Nanobody variants against an AlpA family phage regulatory protein

The target was an AlpA family phage regulatory protein, possibly a single domain of it. Its site combined helices and loops, with hydrophobic side chains lying among polar ones and accessible backbone groups.

Target sequence: MANSTINLATQRFFISDKEVRETLGISQPTLWRWTQELGFPKAVKGMRGKRPYKEFIEWAKERGMV

Starting nanobody (VHH, 125 residues): QVQLVESGGGLVQAGGSLRLSCAASGSDLSTYHVGWYRQAPGKQRELVAAISSSDFAFYADSVKGRFTISRGNAKNTVYLQMNSLSVEDTAVYYCAAFRPTSGSDIWAEEDYQYWGQGTQVTVSS

Here is the predicted structure of the unmutated complex.
Amino acid sequence: MANSTINLATQRFFISDKEVRETLGISQPTLWRWTQELGFPKAVKGMRGKRPYKEFIEWAKERGMV
Amino acid sequence: QVQLVESGGGLVQAGGSLRLSCAASGSDLSTYHVGWYRQAPGKQRELVAAISSSDFAFYADSVKGRFTISRGNAKNTVYLQMNSLSVEDTAVYYCAAFRPTSGSDIWAEEDYQYWGQGTQVTVSS
């Protein structure tokens, strides 16, 4: 993942639950509910509180948020 | 202290469009979550659209695809573009805003700290 062909827009692999909440303006209970009920990307296996960034952005786009 | 003033309401025929504006007095809304609420006679006030301080937009199911929330260039104005209006959209529309805190939620009406006086939207059939 550390080669020069990585696009700057795709360099980010993870986003914390805190930053997701701050970005979307939601509470942790809402984030957990969206994960269970609306297909919000689950935390990365073995990395508590970290979500895959690309999937987060794709989820938001599919829902018209961006 | 933030004061919010809505404008752009009025009478419009079904199928028509209106653009509502929410102007903040003496303050920059860029660090605020901003929402548009509406209240029809005899109904509970409901959130129809909100925009986070990071410009993520949210919509009630009843308005998705027809309404668009956005921020103005000056960062002290928020707009609600309302297209394909129907009689069911008739209501007083309120602009509301709050600065995010730990545990706050853009969907929670009780977290909205500042409220405008409202602007009437009337859709005739």

Numbering ran sequentially along each chain, without an antibody scheme. On the target, the site included the helical residues E22, T23, L24, T30, R33, W34, F56 and A60, and the loop residues G25, I26, S27, G64, M65 and V66. The starting binder met it mainly through CDR2 and CDR3. All structures were generated by modelling, and all effects on binding were predicted from them, with nothing measured. Each round was compared with the best design up to that point, called the parent sequence.

Round 1. Given H33N in CDR1, predicted binding to the target rose. The binder's H33 had rested against target G25, whereas the smaller asparagine only grazed it. Lighter contact did not by itself explain the gain. N33 was carried forward into the parent sequence.

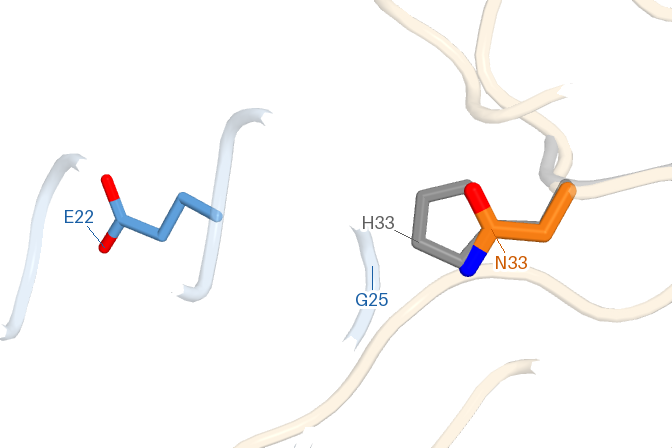
H33N beside target E22 and G25, with the old side chain gray, the new one orange and target residues blue. Each close-up shows one of several predicted models, with close polar atoms joined by dashes; the text goes by what most predictions agree on, which may be fewer bonds.

Round 2. Once N33H+A57I was introduced, the modelled interaction weakened sharply. Histidine restored the packing against target G25. In CDR2, I57 kept alanine's backbone hydrogen bond with target M65, but binder S52 lost contact with target L24. The branched isoleucine may have shifted the loop, though its effect was not separated from the reversal at position 33.

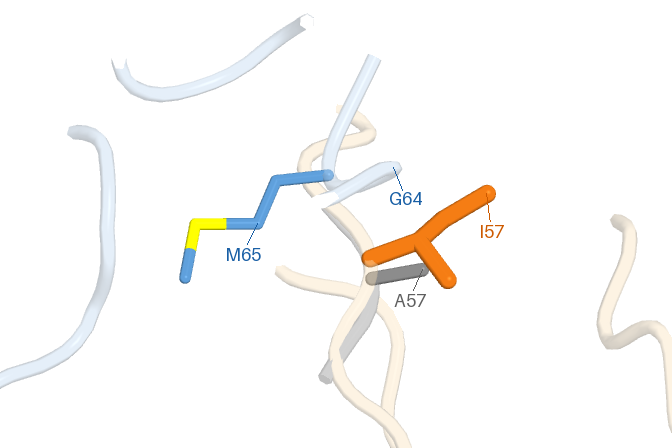
A57I beside target G64 and M65.

Round 3. In short, the prediction for F56Y in CDR2 was far worse. The binder's F56 had nestled among target T23, L24, F56, A60, M65 and V66, a largely hydrophobic patch. The tyrosine variant could not be placed reliably. Its added hydroxyl may have lacked either room or a hydrogen-bonding partner there.

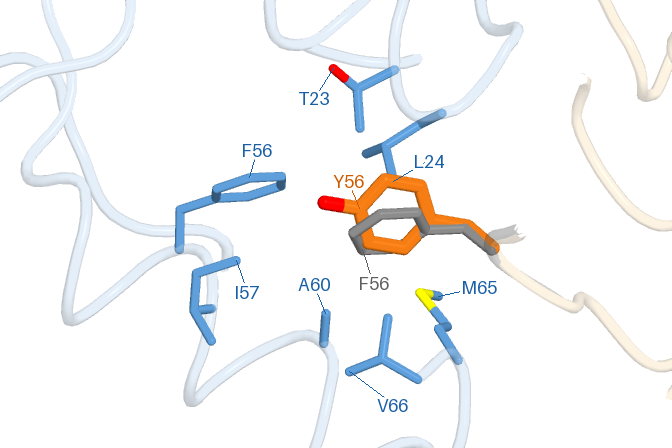
F56Y overlaid on the parent's pose, among target L24, F56, A60 and M65.

Round 4. With F56N, computed binding dropped steeply. The binder's ring no longer filled the patch around target L24 and V66, and no dependable pose emerged. Asparagine, being short and polar, was probably a poor substitute for that broad nonpolar surface.

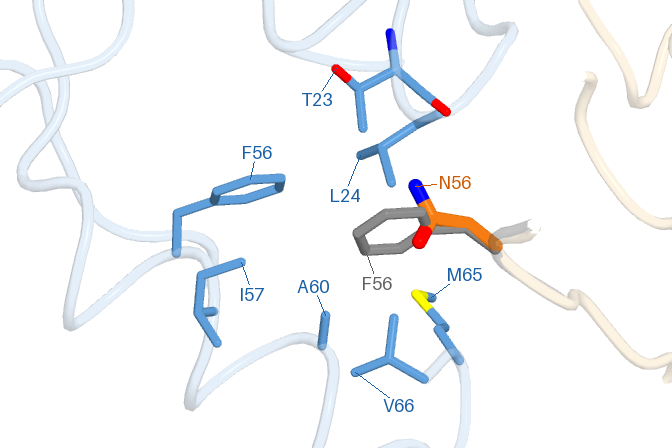
F56N overlaid on the parent's pose, near target T23, L24, F56 and V66.

Round 5. Once S52D+F58Y was made in CDR2, the predicted interaction became much weaker. Binder S52 had hydrogen-bonded to the backbone of target T23 and touched L24, while binder F58 had lain against target L24, W34 and M65. The variant's placement was uncertain. A carboxylate could sit badly near backbone carbonyls, but either edit might have been responsible.

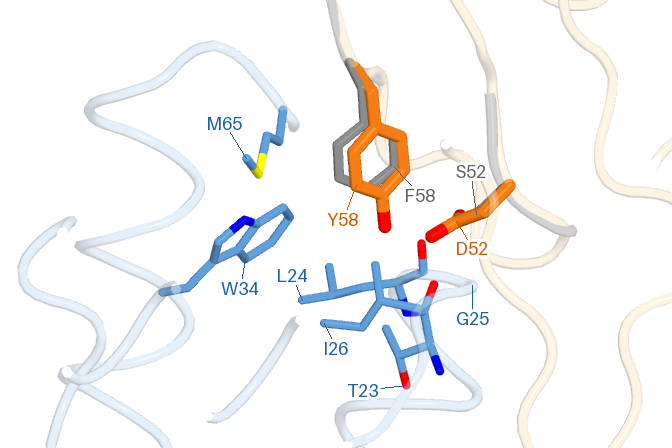
S52D+F58Y overlaid on the parent's pose, with target T23, L24, W34 and M65.

Round 6. Put briefly, F56R was computed to be far worse. The binder's phenylalanine had covered the nonpolar patch around target L24 and A60, and with arginine the model found no convincing arrangement. Burying a charge is costly, and that patch offered no obvious acidic partner.

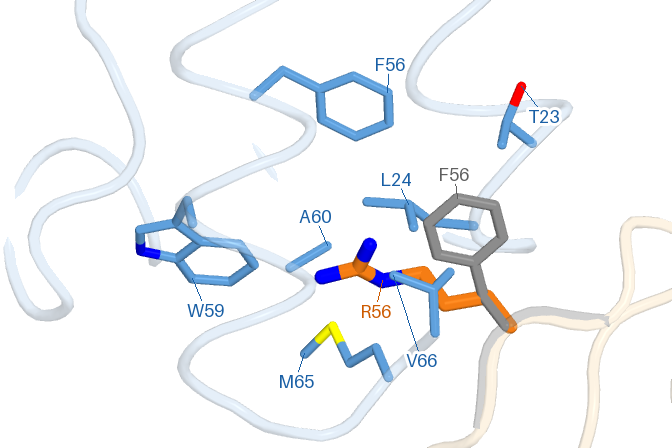
F56R overlaid on the parent's pose, near target L24, F56, W59 and A60.

Round 7. Given S54N+A57Y in CDR2, predicted binding fell a long way. Binder S54 had leaned on target T23, and binder A57 had shared a backbone hydrogen bond with target M65. Both side chains grew, so crowding was plausible, but there was no trustworthy pose and this round could not apportion the loss.

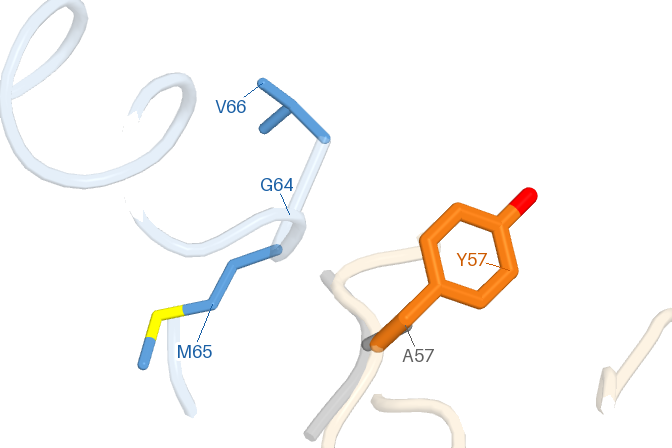
A57Y beside target G64, M65 and V66.

Round 8. When S54N was introduced alone, the modelled interaction weakened greatly. Serine's contact with target T23 again gave way to an unresolved interface, suggesting that the binder had little room for an amide here. This edit was enough to cause a loss like that in round 7, which left the effect of A57Y unknown.

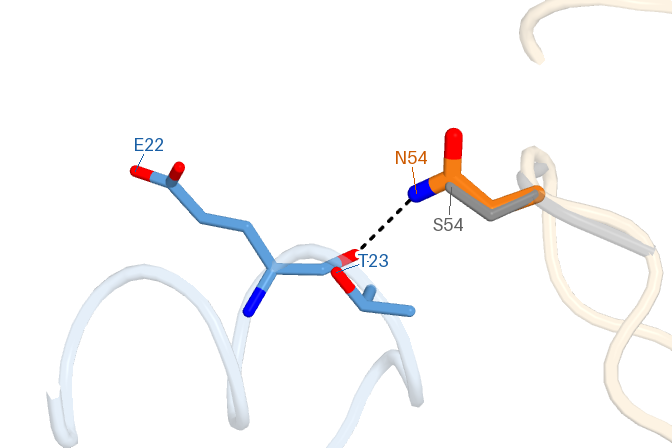
S54N beside target E22 and T23.

Round 9. The predicted verdict on N33H+I106V was much worse. H33 settled back against target G25. In CDR3, V106 kept both the packing and the backbone hydrogen bond that isoleucine had made with the same glycine. These contacts did not explain so large a drop, and neither edit could take the blame alone.

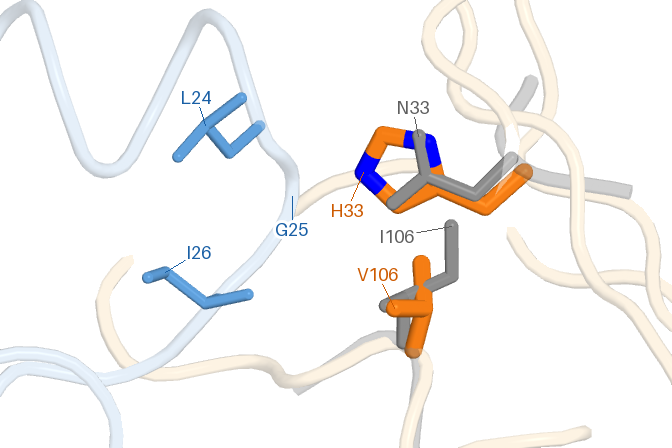
N33H+I106V near target L24, G25 and I26.

Round 10. With F56V, modelled binding dropped heavily. The binder's ring had spanned the target from T23 and L24 to M65 and V66, while the valine variant had no reliable placement. Hydrophobic character alone was apparently insufficient, perhaps because valine lacked the ring's reach and flat shape.

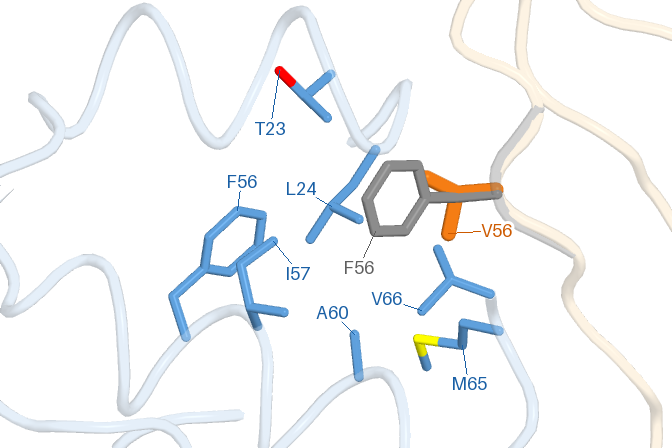
F56V overlaid on the parent's pose, among target L24, F56, M65 and V66.

Round 11. Once W107L was introduced in CDR3, the predicted interaction strengthened. The binder's tryptophan had packed against target W34, and leucine did the same. A smaller aliphatic side chain may have fitted that indole more comfortably, although the contacts alone did not show why. L107 joined N33 in the parent sequence.

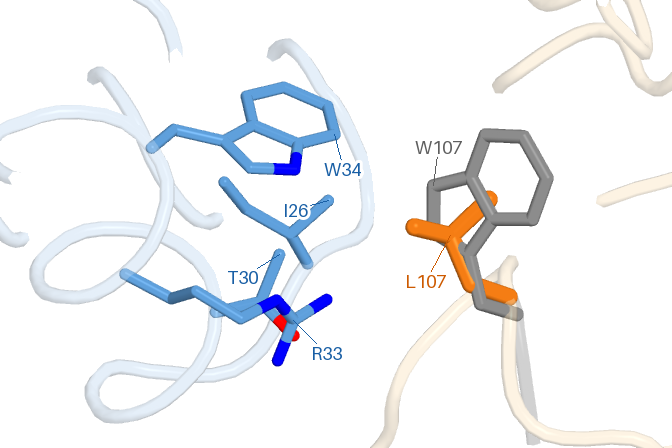
W107L near target I26, T30, R33 and W34.

Round 12. In sum, A57P was predicted to be far worse. Proline still touched target M65, as alanine had, but the backbone hydrogen bond to that residue disappeared. Nearby, binder F56 gained contact with target M65 and lost it with A60. Proline has no backbone NH to donate and restricts loop geometry, either of which could have contributed.

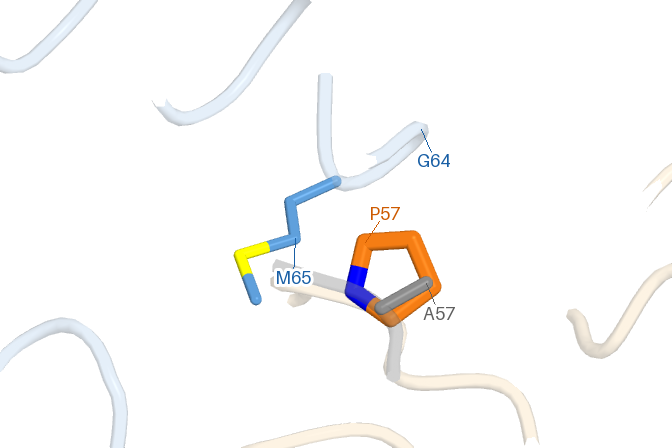
A57P beside target G64 and M65.

Round 13. Given N33H alone, computed binding stayed about level. Histidine again turned a glancing contact with target G25 into closer packing. The advantage of asparagine in round 1 was not evident with L107 present, suggesting that the preference depended on the rest of the binder. The parent sequence kept N33.

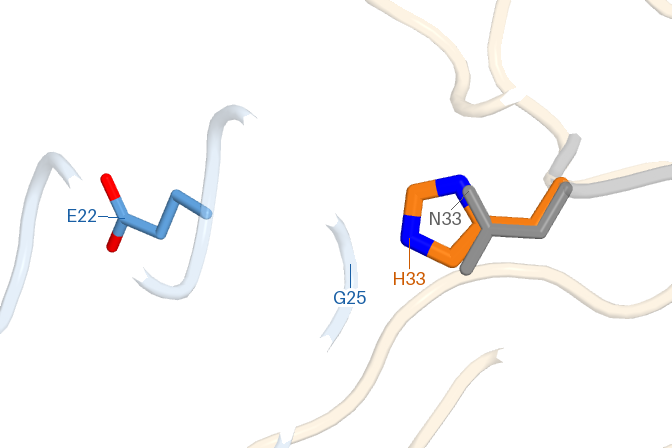
N33H beside target E22 and G25.

Round 14. With D105R in CDR3, the modelled interaction weakened severely. Binder D105 had sat against target I26 and S27, hydrogen-bonding to the backbone of S27 and the side chains of S27 and T30. The arginine variant yielded no credible pose. A short carboxylate readily accepts bonds from such NH and hydroxyl groups, a role that a long, positive donor probably could not fill.

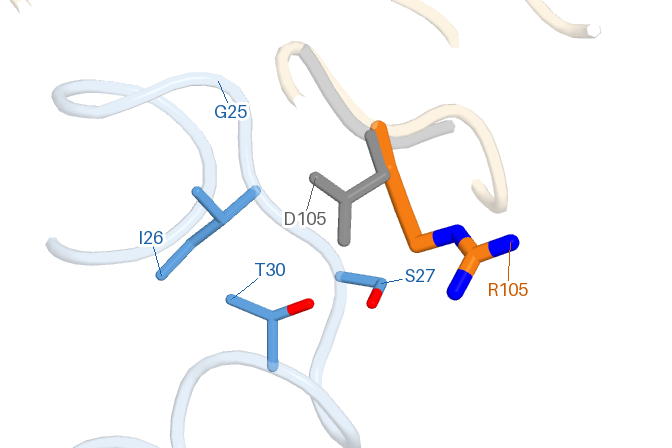
D105R overlaid on the parent's pose, with target G25, I26, S27 and T30.

Round 15. In a word, the prediction for N33H+F58N was better. H33 regained its packing against target G25. Binder F58 had pressed against target L24, I26, W34 and M65, whereas N58 only brushed L24, W34 and M65. Because N33H alone had been neutral on this parent, the gain pointed to F58N, at least alongside H33. The ring may have crowded the interface despite its contacts. Both edits entered the parent sequence.

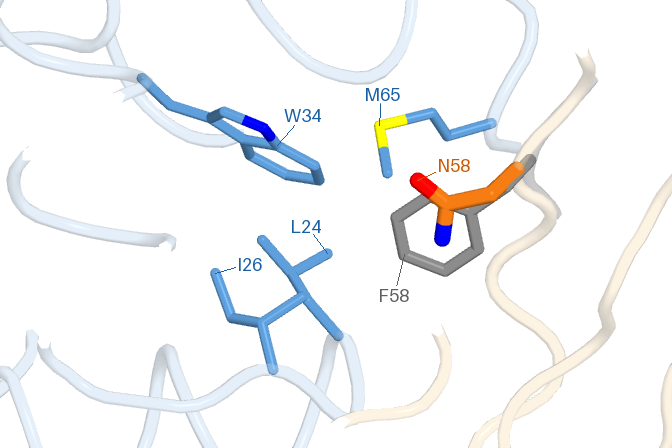
F58N near target L24, I26, W34 and M65.

Round 16. Given D105Y, predicted binding dropped sharply. The edit removed the binder carboxylate that had bonded with target S27 and T30, and the variant could not be positioned with confidence. A neutral ring had now failed as arginine had, consistent with a need for a compact hydrogen-bond acceptor.

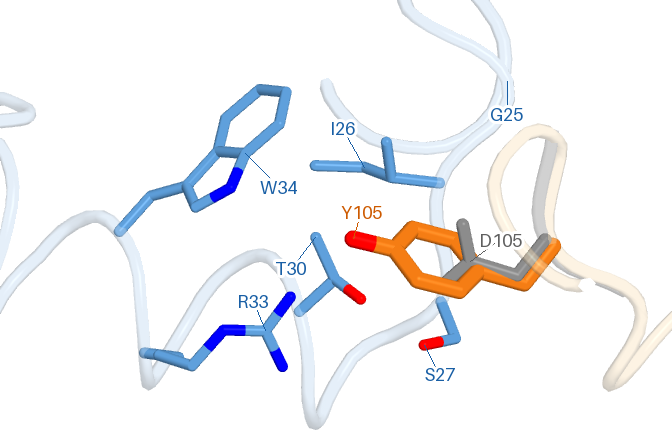
D105Y overlaid on the parent's pose, near target S27, T30, R33 and W34.

Round 17. Once N58Y was introduced, the computed interaction weakened. Where asparagine had only skimmed target L24, W34 and M65, tyrosine packed against them and added a hydrogen bond to the L24 backbone. The extra contact did not account for the outcome. As in round 15, accommodating a ring here may have cost more than it returned, and N58 stayed.

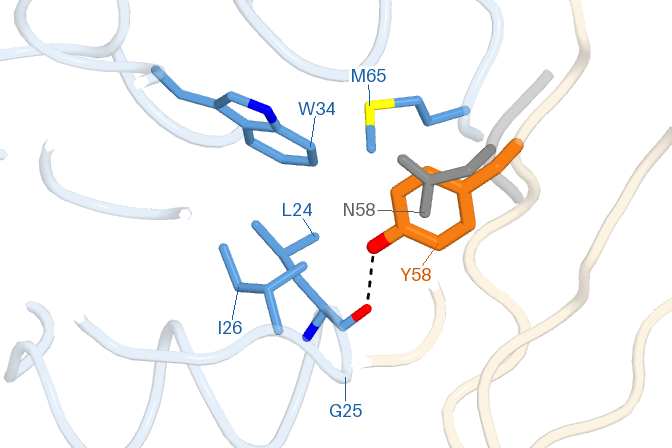
N58Y near target L24, I26, W34 and M65.

Round 18. Summed up, F56V on the current parent sequence was predicted to be far worse. The binder's phenylalanine had contacted target T23, L24, F56, A60 and V66, and valine again left the complex without a dependable pose. The changes at binder positions 33, 58 and 107 since round 10 had apparently not eased the need for this ring.

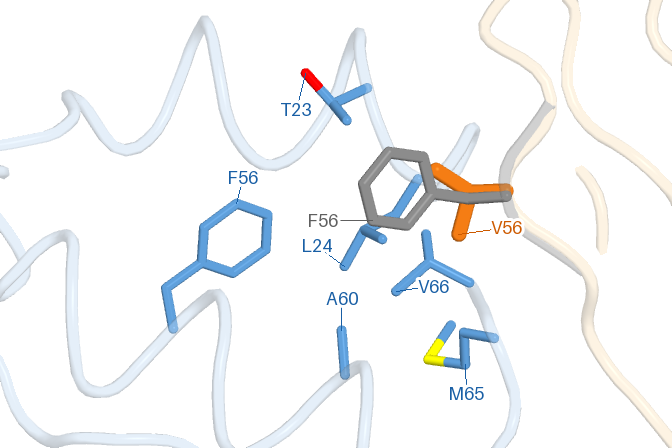
F56V overlaid on the parent's pose, among target T23, L24, F56, A60 and V66.

The best design overall was the one from round 15. It differed from the start by F58N+W107L, since position 33 had returned to histidine. Its predicted binding was far better than that of the start, and its interface was modelled with confidence.

Final sequence: QVQLVESGGGLVQAGGSLRLSCAASGSDLSTYHVGWYRQAPGKQRELVAAISSSDFANYADSVKGRFTISRGNAKNTVYLQMNSLSVEDTAVYYCAAFRPTSGSDILAEEDYQYWGQGTQVTVSS

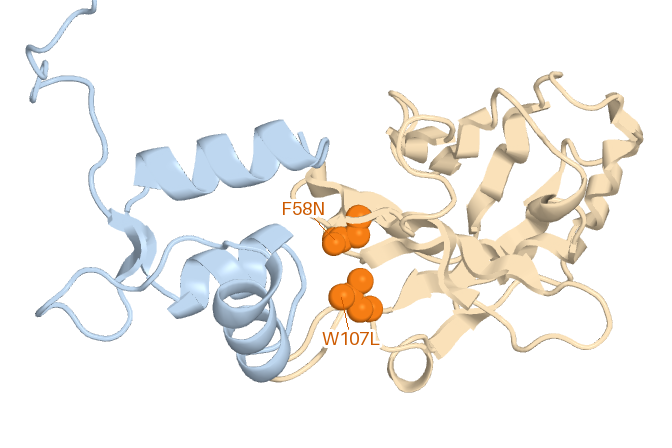
The whole final complex, with the target pale blue, the binder pale orange and the side chains that differ from the start as orange spheres.

The predictions favored a binder that held this target through a hydrophobic anchor in CDR2 and a polar one in CDR3. Binder position 56 called for phenylalanine against target T23, L24, F56, A60 and V66, as tyrosine, asparagine, arginine and valine all fared far worse. Binder position 105 favored aspartate, bonded to target S27 and T30, over the bulkier arginine or tyrosine.

Around these anchors, the favored design gripped the target's backbone, with binder S52 bonding to target T23, binder A57 to target M65, and binder I106 to target G25. The predictions favored a small serine over asparagine at binder position 54 and argued against proline at 57. S52D, A57I, A57Y and I106V appeared only in losing pairs, so they remained suspect without being individually ruled out.

Elsewhere in the binder, the predictions preferred less bulk: leucine over tryptophan at 107, facing target W34, and asparagine over phenylalanine or tyrosine at 58. Position 33 accepted histidine or asparagine once L107 was present. A large ring was thus favored at position 56, while at 58 and 107 smaller side chains gave better predicted binding.